# Mutating a minibinder against a Mucilaginibacter SMI1/KNR4 family protein

The target is an SMI1/KNR4 family protein from Mucilaginibacter.

Target sequence: MADWIEPIISKWSLEGIMLNPPATIDEIERIEAVLNFKFPLSFKQFYQKIDGFDEWDMLANSNISIWPLDRILDEYSKWEKPDFIGICDMLINCYAIGFHRHKTGFYKLKDTLPDAERIDATFEELIMLIENDDRLIY

Starting binder: MDEEEEKIEEVALRFLEALENGTMDDEVKELFEEYKPELRELFRKAYEEGLDFEEKREYLRRRNQ

The two are predicted to dock like this:
Amino acid sequence: MADWIEPIISKWSLEGIMLNPPATIDEIERIEAVLNFKFPLSFKQFYQKIDGFDEWDMLANSNISIWPLDRILDEYSKWEKPDFIGICDMLINCYAIGFHRHKTGFYKLKDTLPDAERIDATFEELIMLIENDDRLIY
Amino acid sequence: MDEEEEKIEEVALRFLEALENGTMDDEVKELFEEYKPELRELFRKAYEEGLDFEEKREYLRRRNQ
């Protein structure tokens, strides 16, 4: 289990973010099967600690809301962008950040996927960028 | 009533354009923080209507001409 997760979720809890209970590995694998996509290990370790934020909660600094697994599926079904798997949004879907099915890194979906800017980061690094309100998430 | 709504939409448009153009700075963030509750409600309504990022900008542009 990676040490970076507990300090961050403890900080978010102290800041009053409503964190969902942990997902199980079976729930994660069900989502992977539905999406036909394998999440990285760090993503799975994170979601086994918390299943994202409760509805519409967001970080005060970055205004990012990290989605529970069920919302990841709902948004994927809704958007008709089969190569984009969103996992969080800024300011109630001003844009979303997520995986590209065929490329590494994360993508900021502000309009169309071909125009989406890439964030050269692992999942752990993305969470750190979000926590630090780094210019790369804008 | 219309004046307050117009101001909220003007701030929303400015924030969205700063995100698109990569011009987000402290001035825009501070302006957003001043109107944050109203902007969150505006963006929640837009989400409920299914508007994406570009659709929100186009909607706001038409209303503010």

All structures and changes in binding here are predictions, not measurements.

## Trial 1

Together, E33Q, Y47N, D52G and K56R strongly favor predicted binding, and this becomes the working design. Q33 hydrogen-bonds to the backbone of target A60, which E33 only grazed. Y47 lay against target W56, E75, I92 and N93; the smaller N47 keeps I92 and trades a hydrogen bond to E75 for one to N93. R56 moves the lysine's bond from the target's N93 backbone to that of I92 and adds contact with C94. Position 52 has no steady contact. Better-placed polar groups may explain the gain, but no single mutation can take credit.

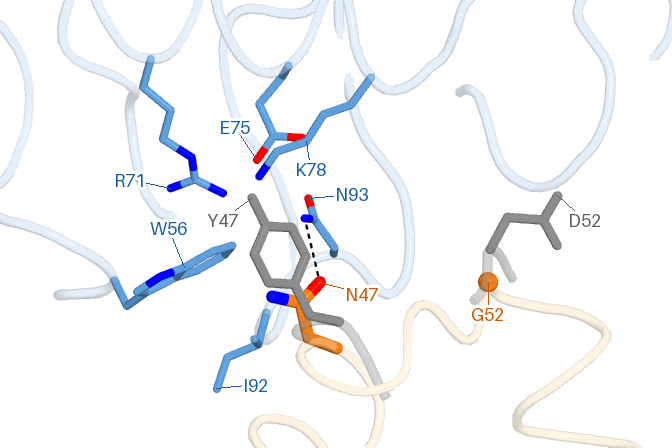
Y47N and D52G with target W56, E75, I92 and N93; old side chains are gray, new ones orange and target residues blue. Dashes in these pictures mark polar contacts in a single prediction; the text counts only contacts that most of the models share.

## Trial 2

Let's talk about F15M, E20M, E54Q and R56Q. They badly hurt predicted binding, leaving no reliable placement for the binder. F15 had rested on target M90 and L91, E20 grazed K110, and E54 had a backbone hydrogen bond with D111. Glutamine is shorter than arginine and uncharged, so losing R56's hold on target I92 and C94 is one plausible cause.

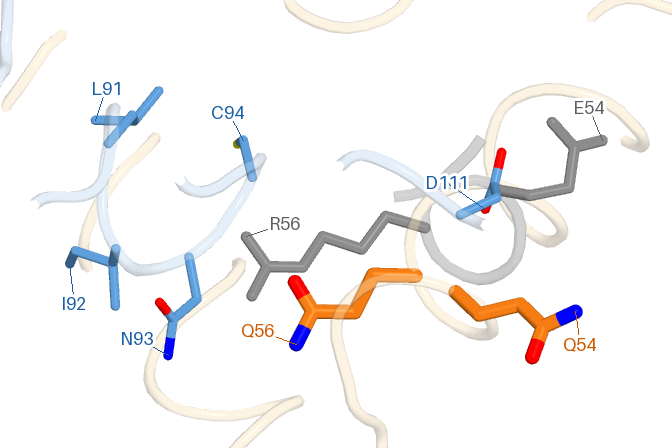
R56Q and E54Q laid onto the earlier complex, with target I92, C94 and D111.

## Trial 3

When introduced into this binder, K29N, F43W, R44E and F53A severely impair modelled binding. No dependable complex emerges, so we have only the old contacts. Asparagine cannot make K29's salt bridge to target D133, alanine lacks the ring F53 laid on C94 and K110, and tryptophan may crowd F43's spot against L91 and C94. R44 only brushed target I92.

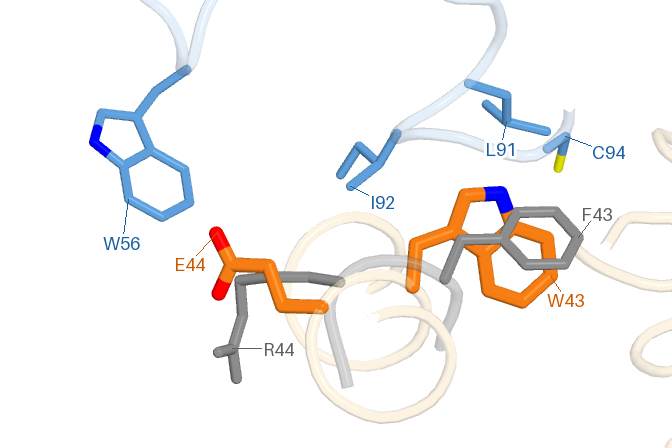
F43W and R44E with target L91, I92 and C94.

## Trial 4

There is reason to expect that F15L, L19A, N47L and R56E make binding much weaker. The binder shifts. L15 loses target M90 and L91, while A19 keeps Y95 but loses M90 and Y138, suggesting that this patch on helix 1 needs bulk. L47 lies against target W56 and cannot form N47's side-chain hydrogen bond. E56 bonds to target N93 instead of the I92 backbone.

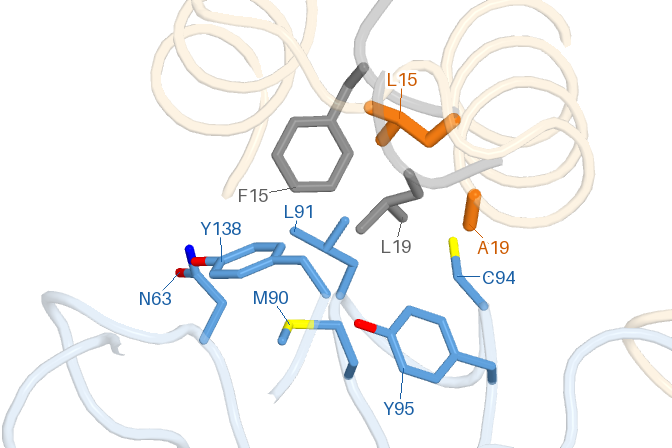
L19A and F15L with target M90, L91, Y95 and Y138.

## Trial 5

F32H and F43L, in the binding region, heavily disfavor predicted binding. Both phenylalanines sat against target L91, with F43 also reaching C94, and the variant has no convincing docked position. Histidine is more polar and leucine smaller, so the pair probably covers that greasy leucine poorly.

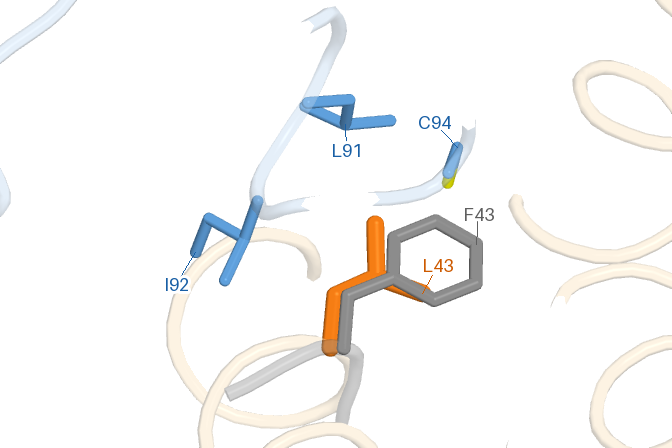
F43L with target L91, I92 and C94.

## Trial 6

Next come E20R, F32Y, Q33F and E54R, which hurt predicted binding. The binder repositions: Y32 leaves target L91 to hydrogen-bond with D133 and Y138, and F33 gives up the A60 bond to lie on R135 and Y138. R20 reaches the target's N93 backbone, while R54 loses contact with D111. The new contacts apparently do not repay the losses, which include binder K29's salt bridge.

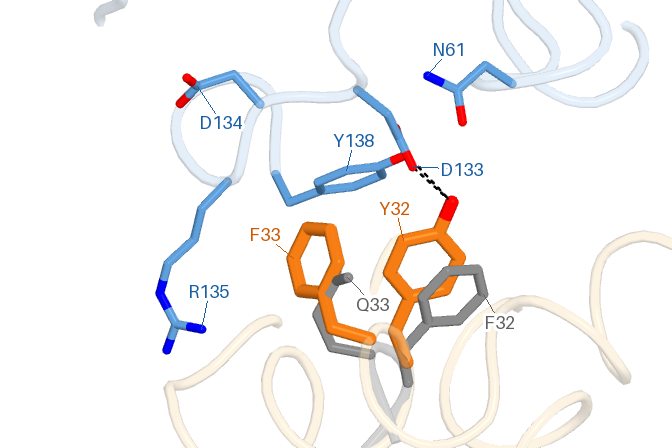
F32Y and Q33F with target D133, R135 and Y138, the old binder laid onto the new arrangement.

## Trial 7

Introducing F32T, F43M, N47W and R56I greatly impairs computed binding. T32 hardly reaches target L91, and M43 moves from L91 and C94 to I92. W47 exchanges target I92 and N93 for W56, and I56, with no side-chain hydrogen-bond donor, loses steady contact. Uncovering L91 while removing two hydrogen bonds is a likely explanation.

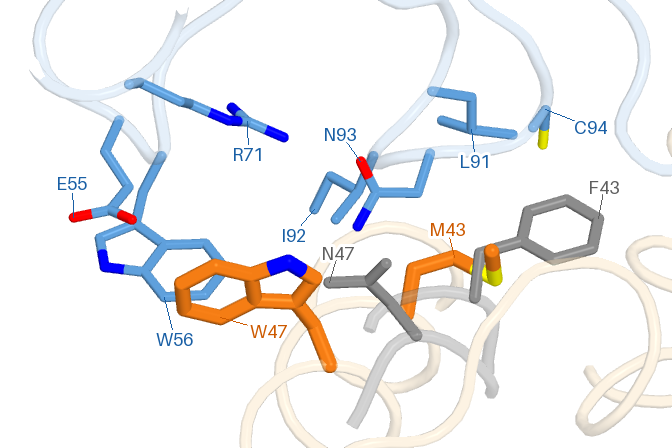
N47W and F43M with target W56, L91, I92 and N93.

## Trial 8

Expect R40Q, R44Q, E54L and R56Q to make binding much weaker. No trustworthy complex forms. Previously R40 leaned on target M58, R44 skimmed I92 and E54 sat by D111. R56Q is again a suspect, though removing three arginines facing an acidic target could also matter.

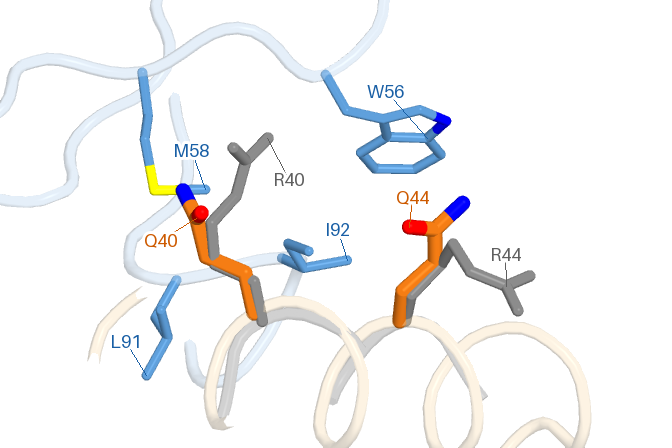
R40Q and R44Q with target W56, M58 and I92.

## Trial 9

L19I and E54S favor predicted binding, and both join the working design. I19 keeps target Y95 and Y138 but drops M90 and a backbone bond to K110. E54 held a negative charge beside target D111; S54 hydrogen-bonds to it, plausibly relieving repulsion. Binder F53 also gains a backbone-to-backbone bond with target C94, and R56 adds one to the L91 backbone. Either mutation could be responsible.

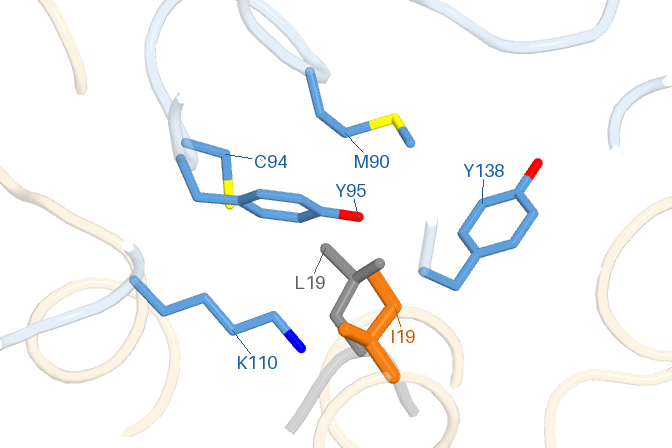
L19I with target M90, Y95, K110 and Y138.

## Trial 10

Let's look at L16P and L51E. They badly hurt predicted binding, and the binder finds no credible position. L16 only grazed target C94 and L51 had no steady contact, so contacts explain little. Proline may disrupt helix 1, or glutamate may disturb the binder's own packing.

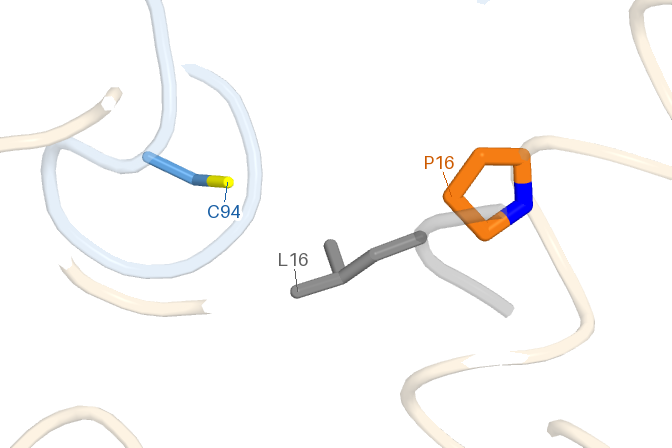
L16P laid onto the earlier complex, with target C94.

## Trial 11

When introduced together, F15Y and E49K have essentially no effect on predicted binding. Y15 stays on target L91 and gains a hydrogen bond to N63 but loses Y138, perhaps an even trade. Position 49 has no steady contact either way. Neither mutation is kept.

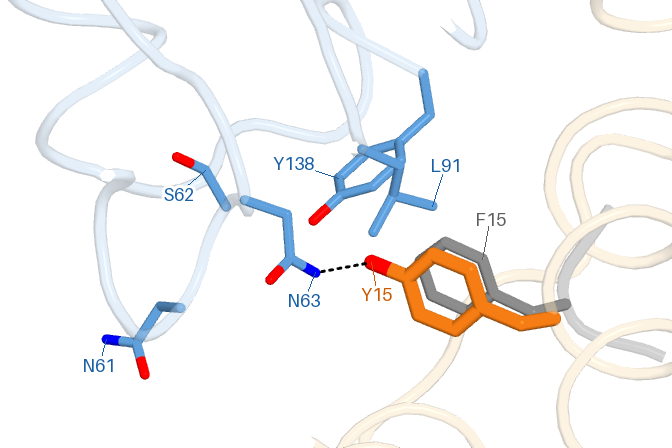
F15Y with target N63, L91 and Y138.

## Trial 12

There is reason to expect that E6R, E20D, R40T and E55G make binding stronger, and all four enter the working design. Positions 6, 20 and 55 have no steady target contact before or after. R40 rested on target M58, whereas T40 only brushes M58 and I92. The contacts don't explain this gain.

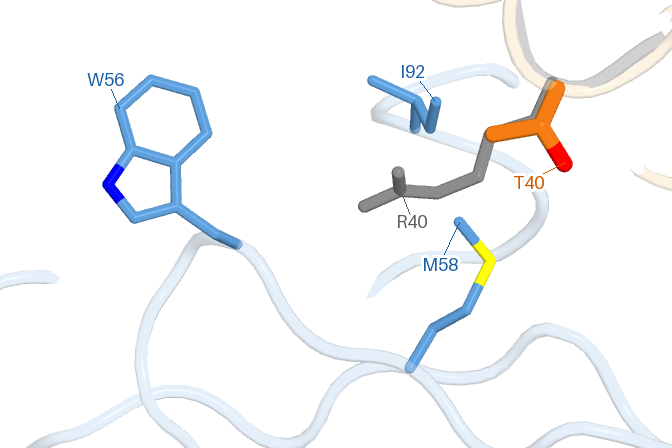
R40T with target W56, M58 and I92.

## Trial 13

The reversions I19L, Q33E, N47Y and S54E strongly disfavor predicted binding. The binder shifts, E33 loses the bond to target A60, and E54 again puts like charge beside D111. L19 regains target K110 but loses Y138, and Y47 returns to W56 and E75. Binder K29's salt bridge also breaks. R56 and G52 remain, so they appear insufficient without this group.

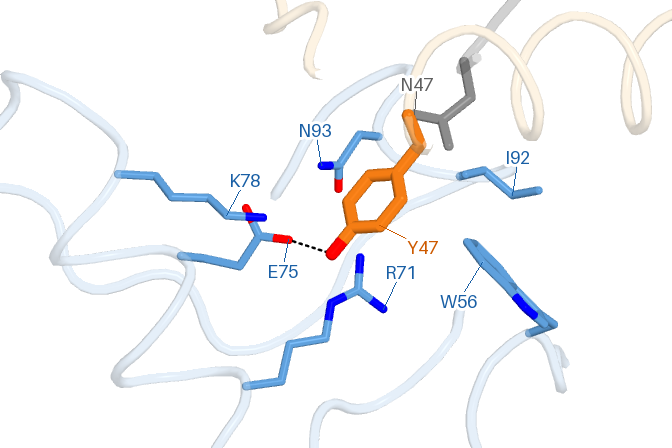
N47Y with target W56, E75, I92 and N93.

## Trial 14

Now for F15V and F53E, which hurt modelled binding severely. V15 loses target Y138 and scarcely reaches L91. E53 keeps the backbone bond and contact with target C94 but loses K110, forming no salt bridge despite the opposite charge. Lost aromatic surface is the likely cost.

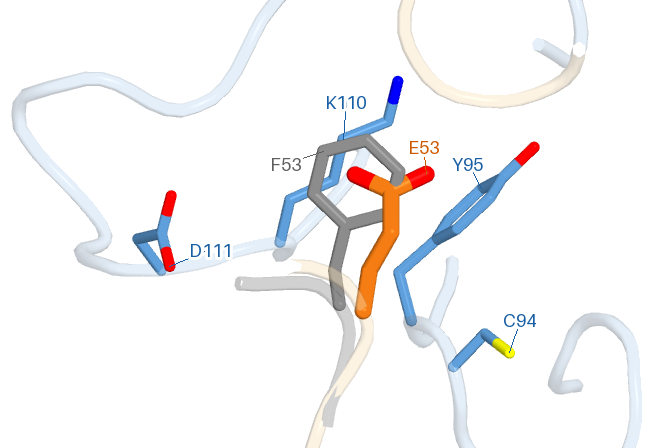
F53E with target C94, K110 and D111.

## Trial 15

In this binder, F15Y and R44K leave predicted binding about the same and are not kept. Y15 again holds target L91 while exchanging Y138 for a bond to N63. K44 lies against target I92 as arginine did, suggesting that either long, basic side chain serves.

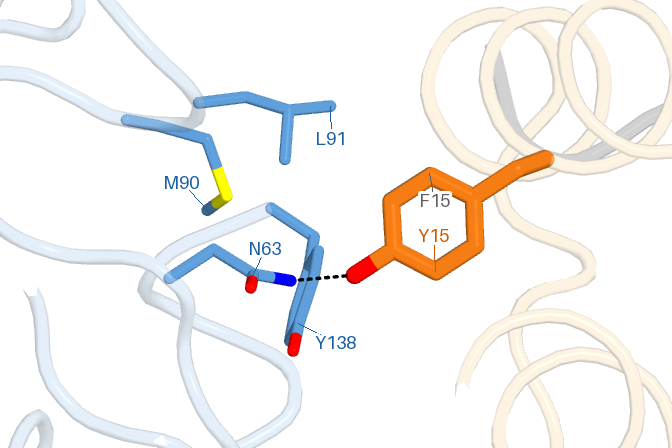
F15Y with target N63, L91 and Y138.

## Trial 16

L16Q, F43W, F53I and R56K are expected to make binding much weaker. Q16 bonds to the target's C94 backbone, W43 extends from L91 to I92 and C94, and I53 touches a broader patch including W79 and Y95. But the binder shifts, position 53 loses its backbone bond with target C94, and K56 keeps only the I92 bond. The extra contacts seem to come at the price of a poorer fit.

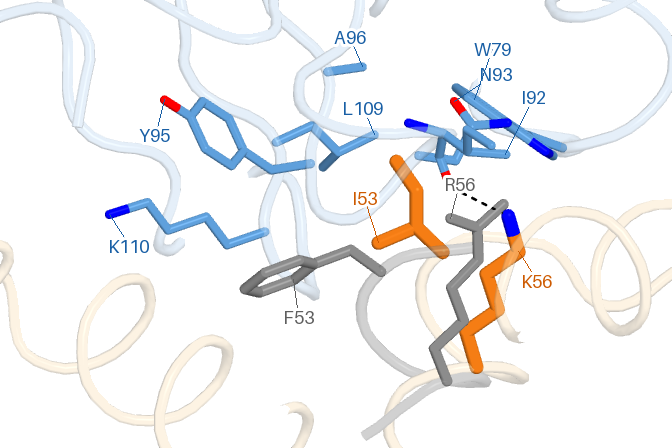
F53I and R56K with target W79, I92, Y95 and K110, the old binder laid onto the new arrangement.

## Trial 17

E30A and N64L have a neutral influence on predicted binding. Neither position steadily touches the target before or after, which fits the result. The working design stays unchanged.

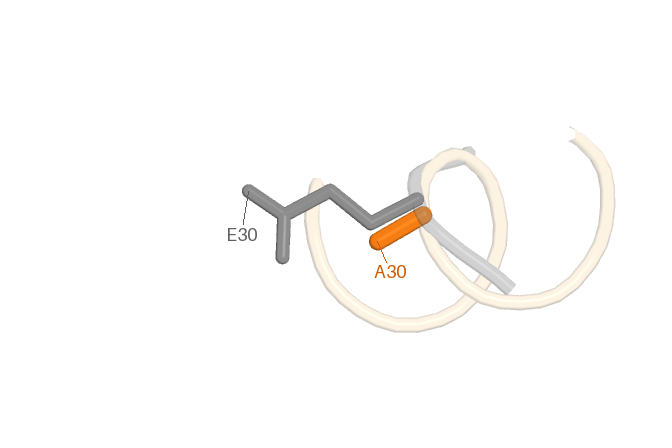
E30A, with no target residue close enough to draw.

## Trial 18

Let's talk about K36R, R44K, N47Q and R56K. They hurt predicted binding. R36 keeps the lysine's bonds to target A60 and N63 and adds the L59 backbone, while K44 stays on I92. However, the longer Q47 loses the hydrogen bond to target N93, and K56 loses both backbone bonds, to L91 and I92. Precise geometry appears to matter even in these conservative swaps.

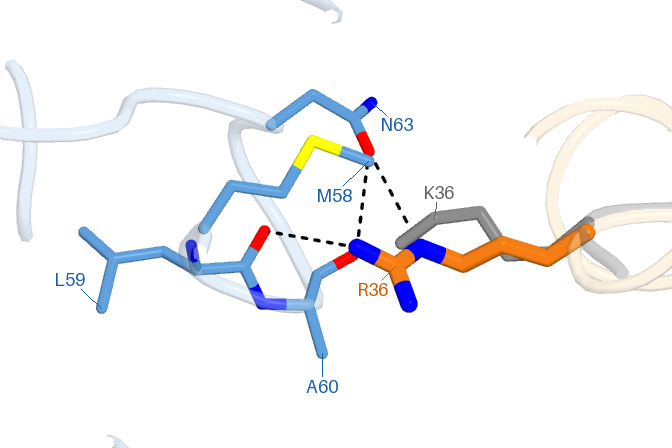
K36R with target L59, A60 and N63.

## What this target wants from a binder

The best design comes from trial 12, with a confidently modelled interface and far better predicted binding than the start. It carries E6R, L19I, E20D, E33Q, R40T, Y47N, D52G, E54S, E55G and K56R.

Final binder: MDEEERKIEEVALRFLEAIDNGTMDDEVKELFQEYKPELTELFRKANEEGLGFSGRREYLRRRNQ

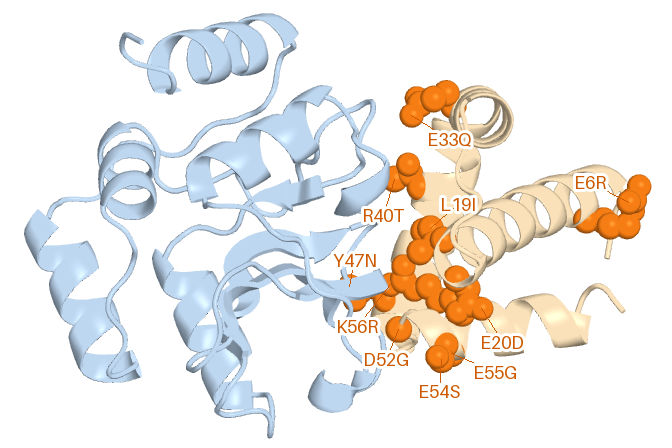
The final complex, with the target pale blue, the binder pale orange and side chains that differ from the start as orange spheres.

Mutations always came in groups, so preferences at single positions are inferences. The predictions favor aromatic cover for target L91 from binder F15, F32 and F43, with tyrosine tolerated at 15. They also favor I19 against target Y95 and Y138, and F53 against C94 and K110.

Around that core, they favor polar side chains of the right reach: K29 for the salt bridge to target D133, Q33 and K36 for the A60 backbone, N47 for N93, and a small, neutral S54 beside D111. R56 can donate hydrogen bonds to both the L91 and I92 backbones of the target, and every set replacing it fares worse. Position 44 accepts arginine or lysine.

The predictions argue against shrinking the aromatic residues, enlarging positions 43 or 47, placing an acid beside target D111, or putting proline in helix 1. Additional contacts do not help in the variants that also shift the binder and break its existing hydrogen bonds.